Designing a minibinder against a YbjN domain-containing protein

The target was a YbjN domain-containing protein, possibly a single domain of it. The site lay mainly along its helices and neighboring loops, including the N-terminal tail. All structures and outcomes here were model predictions, and experiments might show something different.

Target sequence: MGFFTKPDAAPTSQNAPLTRERVEAFLKSRDWKYFVDSDGDLGGNWDGKVFFFFLMGEKQEILQVRGRWNRTLPAAAEAQVVLVANEFNRDKIWPKVYTRVEDDQVAVYTEVATDLEFGAADDQLGQLVECGLFTGLQFFDALDERFPDTAAQGVVPDGTADVDAR

Starting binder sequence: QKFKLTKLELRYFMEYLDAIVSHLLKQNGLGKDEFTDEDYEALIELYKETGNVEVVYDAIEEIIEAKQ

Predicted starting complex, target first:
Amino acid sequence: MGFFTKPDAAPTSQNAPLTRERVEAFLKSRDWKYFVDSDGDLGGNWDGKVFFFFLMGEKQEILQVRGRWNRTLPAAAEAQVVLVANEFNRDKIWPKVYTRVEDDQVAVYTEVATDLEFGAADDQLGQLVECGLFTGLQFFDALDERFPDTAAQGVVPDGTADVDAR
Amino acid sequence: QKFKLTKLELRYFMEYLDAIVSHLLKQNGLGKDEFTDEDYEALIELYKETGNVEVVYDAIEEIIEAKQ
Repeated sequence: MGFFTKPDAAPTSQNAPLTRERVEAFLKSRDWKYFVDSDGDLGGNWDGKVFFFFLMGEKQEILQVRGRWNRTLPAAAEAQVVLVANEFNRDKIWPKVYTRVEDDQVAVYTEVATDLEFGAADDQLGQLVECGLFTGLQFFDALDERFPDTAAQGVVPDGTADVDAR
Repeated sequence: QKFKLTKLELRYFMEYLDAIVSHLLKQNGLGKDEFTDEDYEALIELYKETGNVEVVYDAIEEIIEAKQ
């Protein structure tokens, strides 16, 4: 199930179903601060960017690590953002990048989603969380460089955990 | 006992590593060029020897600390 190991790699823990408690345990094992929002969704703040760790699907079997850029741009800039996203998509395996126009502003999201219908070992689960988080942060760093004069704004969670989780 | 990686697995592993390294270097005020090809090769060999990404993550932090 994990994309970093073959069946004949070093022994790992036995596969177990995806659960929120397992994702929380991984975050704790890294001593990363995290929160549970008013909708019950697990997330945290890295470098000012909010990431959520959603369990999706009818059986909550899909881990989706979704980030949101902490800036927005006027809607007219959407095409420029899409070009930056394509530069990444052309040369990188992760993440999925997309824009949403919200109240005449362009919001930018990253996602890495993995179907864990057959479970995952603990180290595989950790790899998937790290992949979604750090590839998303890498993309947002590229946006910060391309749009350095954009003031930080966007969605700022009420009572967000300290960004010192890094 | 070392584990073999296919070319595709190596590419996947390298992108995972690069994303982590890039973030951690930035958080420590270091440029991307502070991580050498030798540093990346050492991490790849460590993964081949251990099969353990948590050990590799800790090694990244140790290498970065040594560069400060």

The 68-residue binder had three helices. The first ran past target Lys92, Ile93 and Trp94 and on to Phe134, while the third lay near target Arg30 and Gln127. Each variant was built on the best design so far and compared with it. Substitutions always refer to the binder.

The first variant, K48Q with E54D, ranked higher. Position 48, in the second helix, had no lasting target contact with either side chain. In the third helix, Glu54 had only grazed target Arg30, and the shorter Asp54 sat near target Glu130, a like-charge pairing that does not explain the gain. Elsewhere, binder His23 gained a hydrogen bond to target Asp141, and binder Lys26 a salt bridge to target Asp144. Both substitutions were carried forward.

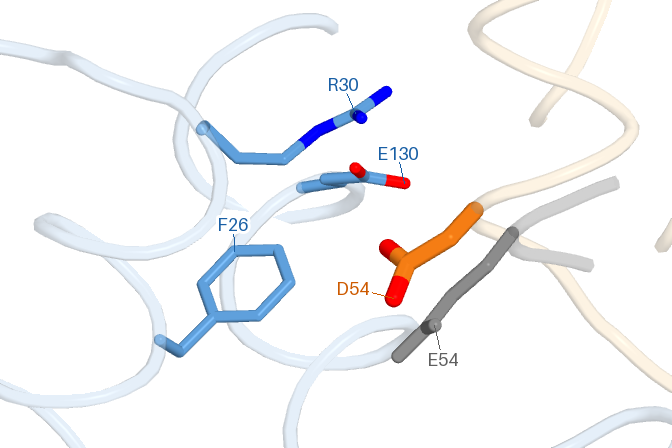
E54D near target Phe26, Arg30 and Glu130, with the old side chain gray, the new one orange and target residues blue. In every panel, a dashed line is a polar contact in that particular model; only those that persist from model to model count as bonds in the text.

Y12F with Y16I, both in the first helix, was expected to hurt. Phe12 kept the old tyrosine's contacts with target Ile93 and Trp94. Tyr16 had lain against target Phe4, Gln127 and Cys131 while hydrogen bonding to Glu130. Ile16 touched target Phe3, Trp94 and Cys131, but had no hydroxyl to offer the carboxylate, a plausible cost.

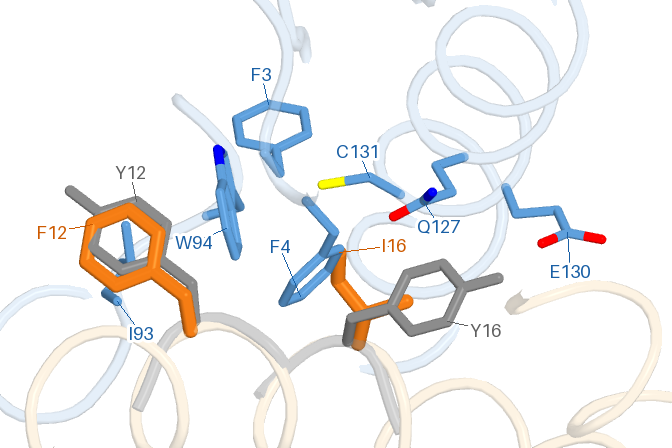
Y16I and Y12F among target Phe3, Phe4, Ile93, Trp94, Gln127, Glu130 and Cys131.

F13L with L24Y came out far behind in the prediction. Binder Phe13 had rested against target Phe4, and the smaller leucine lost that aromatic contact. Further along the first helix, Tyr24 reached target Phe134, where Leu24 had made no stable contact, but binder His23 lost its bond to target Asp141.

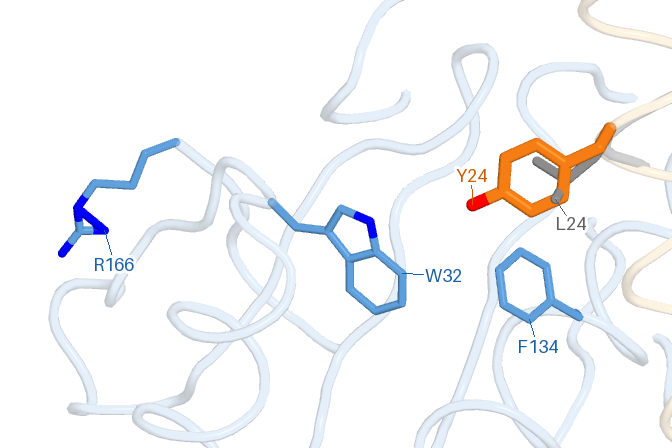
L24Y beside target Trp32, Phe134 and Arg166.

Combining Y12H and D54P was computed to be strongly unfavorable. The smaller, more polar His12 touched target Phe4 and Ile93 but let go of Trp94. Pro54 contacted target Asp123 and removed the like charge near Glu130, though proline also lacks the backbone NH used in helical hydrogen bonding. Either change could have been responsible.

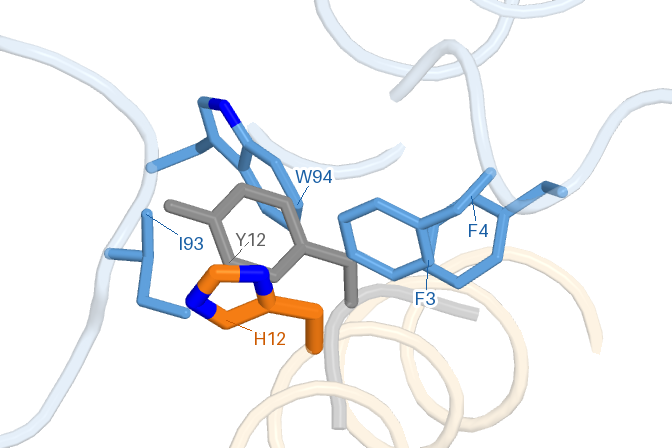
Y12H with target Phe3, Phe4, Ile93 and Trp94.

G51R with D58Y ranked lower. In the loop before the third helix, Arg51 only brushed the target's tail and Asp123, much as glycine had. Tyr58 traded the aspartate's salt bridge with target Arg30 for a hydrogen bond to the Ser29 backbone, possibly a poor exchange beside a positive charge.

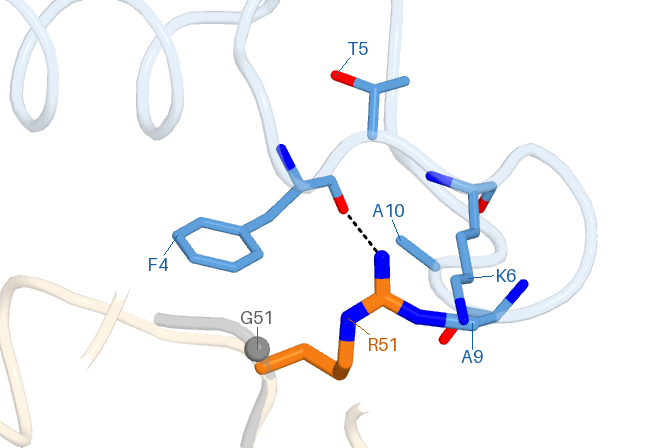
G51R near target Phe4, Thr5, Lys6, Ala9 and Ala10.

The pair Y12Q and Y16M came out behind in the prediction. Gln12 still touched target Ile93 and Trp94 but lost Phe3. Met16 lay against target Trp94, Gln127, Glu130 and Cys131 without the tyrosine's hydrogen bond. Binder Phe13 also left target Phe4, suggesting that the flexible replacements supported the target's tail less well than the rings had.

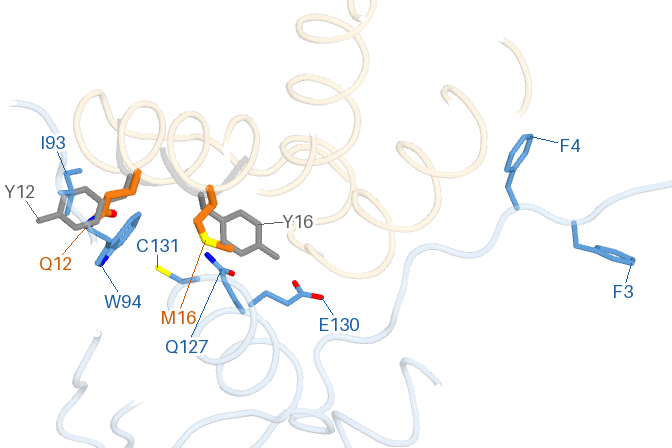
Y16M and Y12Q among target Phe3, Phe4, Ile93, Trp94, Gln127, Glu130 and Cys131.

E9D with L24F was expected to hurt. Glu9, early in the first helix, had skimmed target Phe3 and Phe4, whereas neither Asp9 nor Phe24 settled against the target. These small local changes explain little, although binder His23 and Tyr47 lost hydrogen bonds to target Asp141 and the Phe4 backbone, respectively.

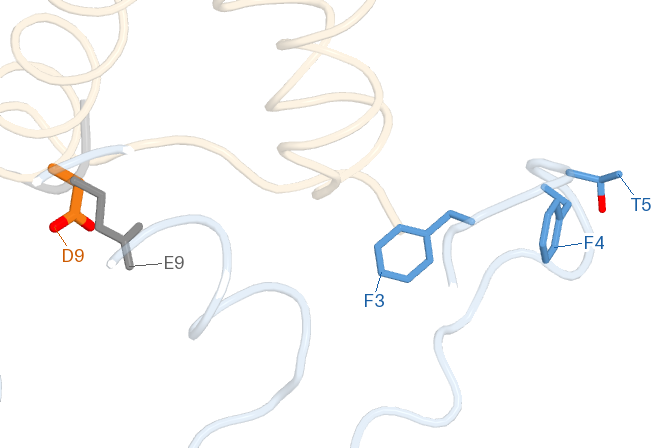
E9D next to target Phe3, Phe4 and Thr5.

Y12H with I20E ranked far lower. The complex could not be placed reliably, so the new contacts were unknown. Tyr12 had covered target Phe3, Ile93 and Trp94, and Ile20 had leaned on target Phe134. Putting polar side chains against both hydrophobic patches, one of them an acid, probably suited the surface poorly.

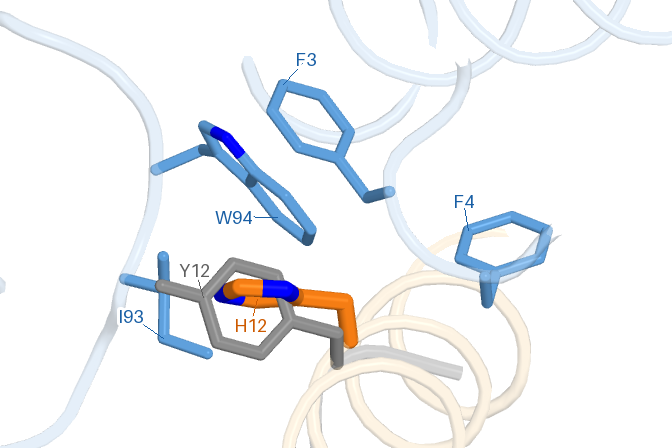
Y12H, with the variant overlaid on the earlier design's pose, beside target Phe3, Phe4, Ile93 and Trp94.

Y16M together with Y57W was computed to be unfavorable. Met16 retained target Gln127 and Cys131 but lost Phe4 and Glu130. In the third helix, Trp57 kept the tyrosine's contacts with target Arg30, Trp32 and Phe134 and added a hydrogen bond to Glu130. Supplying that bond from another position apparently did not make up for the losses.

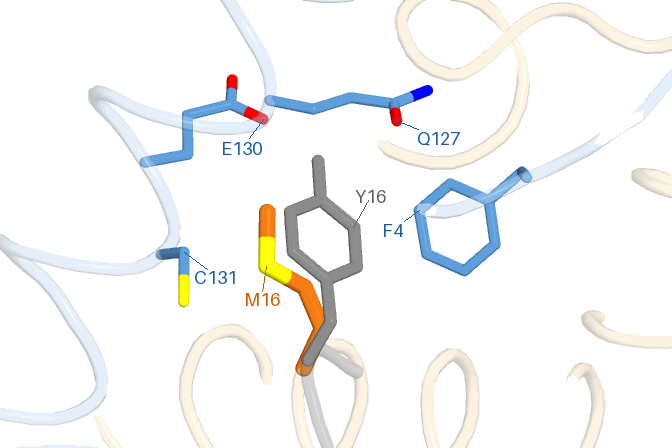
Y16M with target Phe4, Gln127, Glu130 and Cys131.

Y12V with D54M ranked lower. Val12 touched the same target residues as tyrosine, though valine offers much less surface. Met54 removed the like charge and reached target Phe26, Asp123, Gly126 and Gln127, while binder His23 lost target Asp47 and Asp141. The new packing did not translate into a better design.

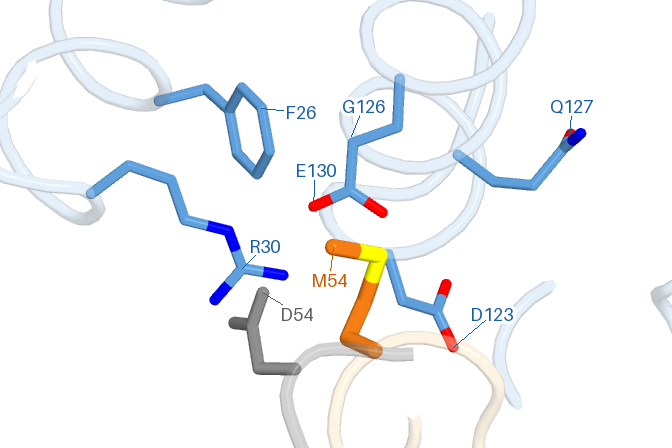
D54M among target Phe26, Arg30, Asp123, Gly126, Gln127 and Glu130.

E15Y with L24Y came out far behind in the prediction, with no dependable placement of the binder. Glu15, in the first helix, had fitted against target Lys92, Ile93 and Trp94 and hydrogen bonded to the Ile93 backbone. A bulky ring may have disturbed that fit, but Tyr24 had also appeared in an earlier poor variant.

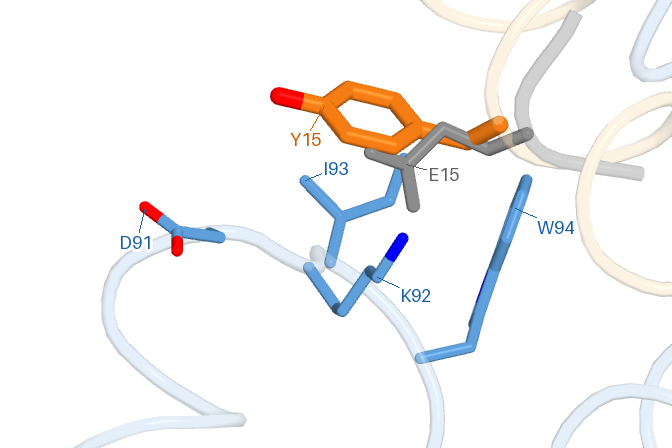
E15Y near target Asp91, Lys92, Ile93 and Trp94.

Y16V with Y57R was expected to hurt badly. Val16 reached only target Trp94 and Cys131. Arg57 formed a salt bridge with target Glu130, but gave up Trp32 and Phe134 and brought a positive charge close to Arg30. The binder shifted on the target, consistent with the loss of supporting rings from both helices.

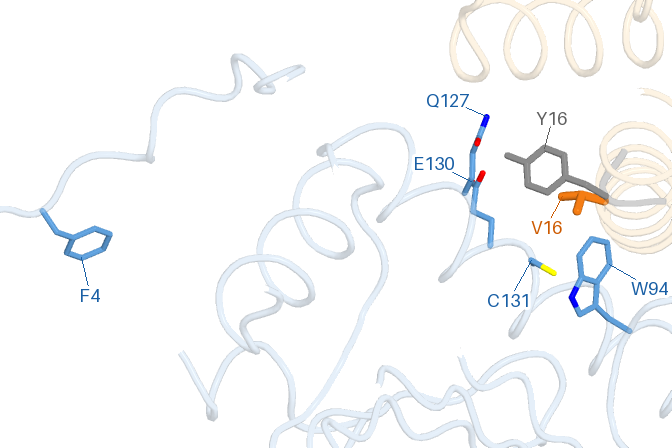
Y16V with target Phe4, Trp94, Gln127, Glu130 and Cys131.

E9L with E15W ranked far lower. Leu9 made firmer contact with target Phe3 than glutamate had. Trp15 spread over target Phe88, Lys92, Thr135 and Gln138, and bonded to the backbone of Trp94 instead of Ile93. Binder Asp18 lost its salt bridge to target Lys92, so the large ring may have disrupted the polar arrangement around this loop.

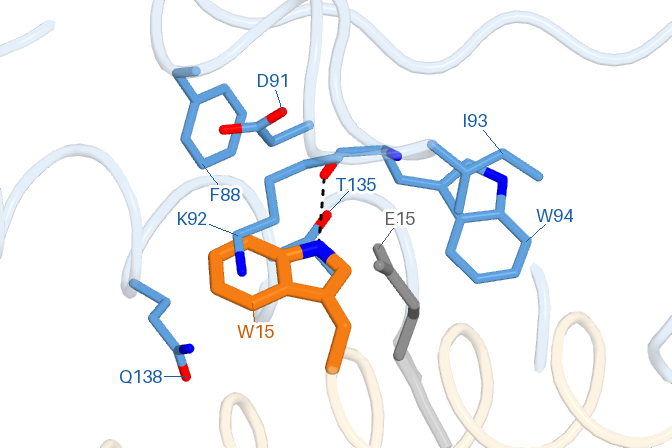
E15W among target Phe88, Asp91, Lys92, Ile93, Trp94, Thr135 and Gln138.

H23Y with V53S came out far ahead in the prediction. Tyr23 kept the histidine's packing against target Phe134 and Leu137 while giving up Asp47 and the bond to Asp141. In the third helix, Ser53 retained the valine's backbone hydrogen bond to target Asp123 and its contact with Gln127, and added a side-chain bond to Asp123. A larger ring on a hydrophobic patch and a hydroxyl beside an acid both make chemical sense, but their shares could not be separated. Both were carried forward, even though the salt bridges from binder Lys26 to target Asp144 and binder Asp58 to target Arg30 disappeared.

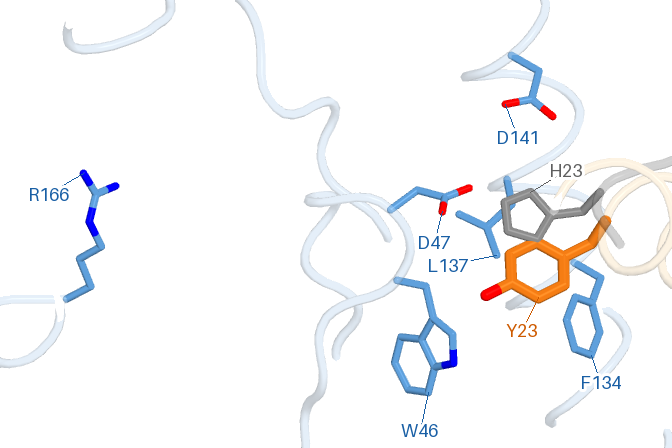
H23Y beside target Trp46, Asp47, Phe134, Leu137, Asp141 and Arg166.

Y12M with Y57W ranked about level with the new best design so far and was not kept. Met12 preserved the contacts with target Phe4, Ile93 and Trp94 and added Phe3, suggesting that a long hydrophobic chain could stand in for the ring. Trp57 kept target Arg30, Trp32 and Phe134 and added Glu130. Its tolerance here pointed toward Met16 as the problem in their earlier pairing, although the background had changed.

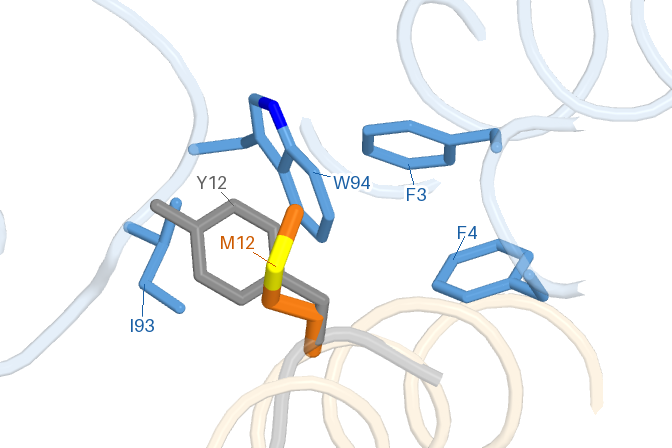
Y12M with target Phe3, Phe4, Ile93 and Trp94.

L5A with R11A was computed to be strongly unfavorable. Position 5, in the loop before the first helix, had no persistent target contact before or after. Arg11 had lain against target Ile93, which alanine hardly reached. Binder Phe13 and Tyr16 also lost target Phe4, so the truncations may have unsettled this end of the interface.

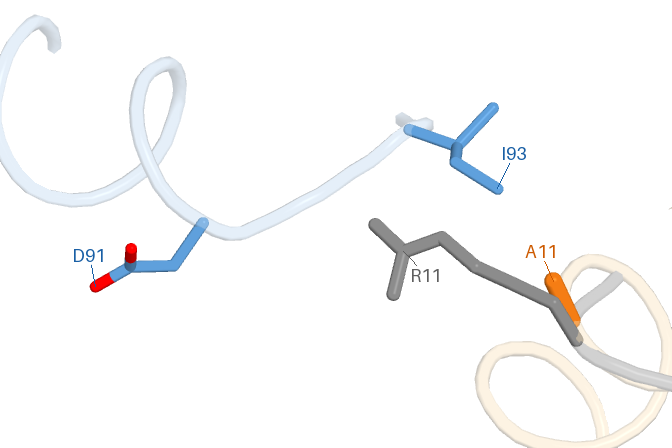
R11A near target Asp91 and Ile93.

S22V with Q27M, late in the first helix, made essentially no difference in the prediction and was not kept. Val22 lost the serine's hydrogen bond to target Gln138, while Met27 settled against target Asp47, which glutamine had only grazed. The effects may have been small or may have cancelled.

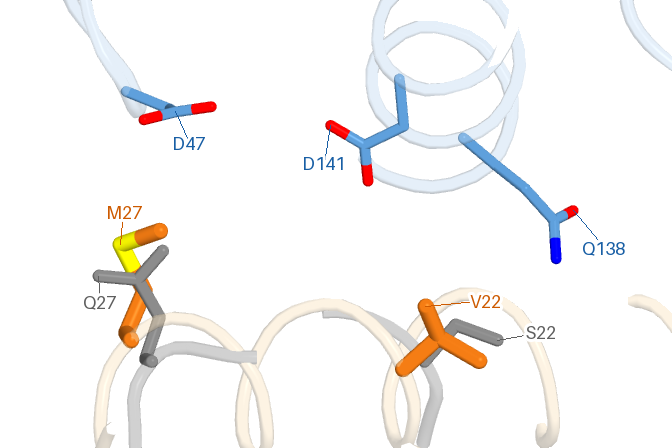
S22V and Q27M beside target Asp47, Gln138 and Asp141.

Y12Q with Y16M, now on the background containing Tyr23 and Ser53, ranked far lower. Gln12 kept target Ile93 and Trp94 but lost Phe4. Met16 touched target Phe4 and Cys131 but lost Gln127 and the bond to Glu130, and binder Asp18 and Ser22 lost polar contacts with target Lys92 and Gln138, respectively. The pair thus fared poorly on both backgrounds.

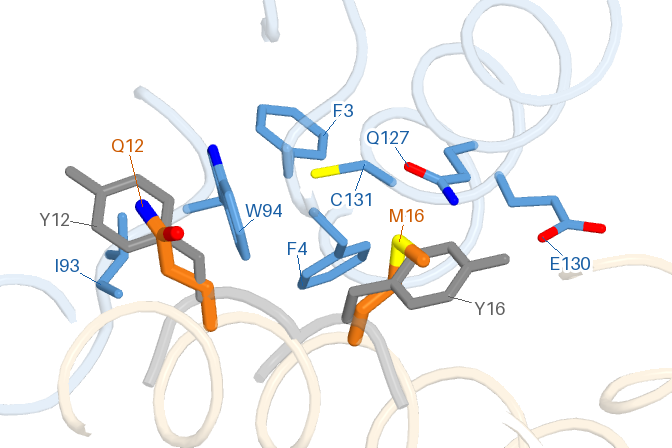
Y16M and Y12Q among target Phe3, Phe4, Ile93, Trp94, Gln127, Glu130 and Cys131.

Y47H with N52V was expected to hurt substantially. Tyr47, in the second helix, had hydrogen bonded to target Gln127, whereas the shorter histidine touched target Phe4 and bonded to its backbone. Loop position 52 only skimmed target Asp123 either way. The lost Gln127 bond may have mattered, as may replacing an asparagine suited to capping the third helix.

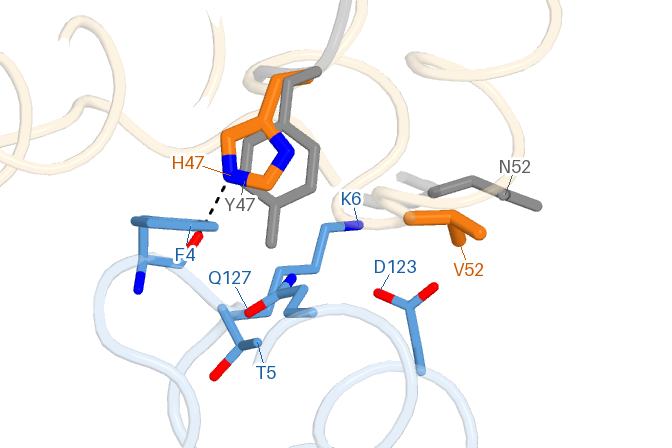
Y47H and N52V near target Phe4, Thr5, Lys6, Asp123 and Gln127.

The best design overall carried H23Y, K48Q, V53S and E54D. It ranked far higher than the start, and its interface was predicted with confidence.

Final binder sequence: QKFKLTKLELRYFMEYLDAIVSYLLKQNGLGKDEFTDEDYEALIELYQETGNSDVVYDAIEEIIEAKQ

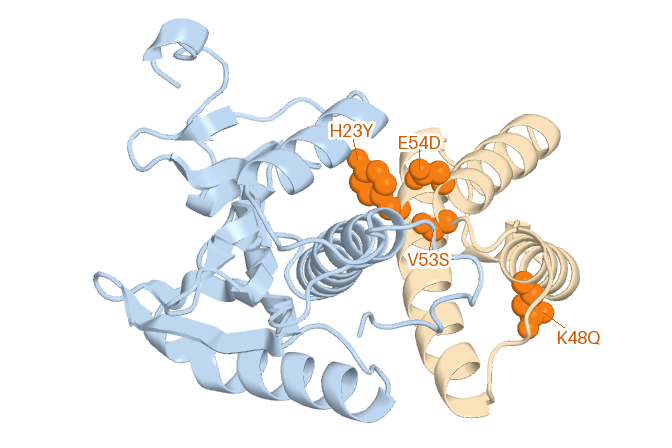
The whole final complex, with the target pale blue, the binder pale orange and the side chains that differ from the start as orange spheres.

Because substitutions came in pairs, the preferences at single positions remain inferences. The predictions favored a first helix that covered the target's hydrophobic patches: Arg11 against target Ile93, tyrosine or perhaps methionine at 12 against Phe4, Ile93 and Trp94, Phe13 against Phe4, and Ala19, Ile20 and Tyr23 around Phe134. Binder Tyr16 supplied both packing and a hydrogen bond to target Glu130, and every variant replacing it ranked lower. On the third helix, position 57 suited an aromatic ring, tyrosine or tryptophan, against target Arg30, Trp32 and Phe134.

Around that core, the favored design paired binder Glu15 and Asp18 with the target's Lys92 loop, and binder Lys26 with target Asp47 and Asp141. Binder Tyr47 bonded to target Gln127, Ser53 to target Asp123, and Asp54 ended up in a salt bridge with target Arg30. The predictions argued against polar replacements at binder positions 12 and 20, aliphatic ones at 16, bulky rings at 15 and 24, proline at 54 and arginine at 57, even when the change created new contacts.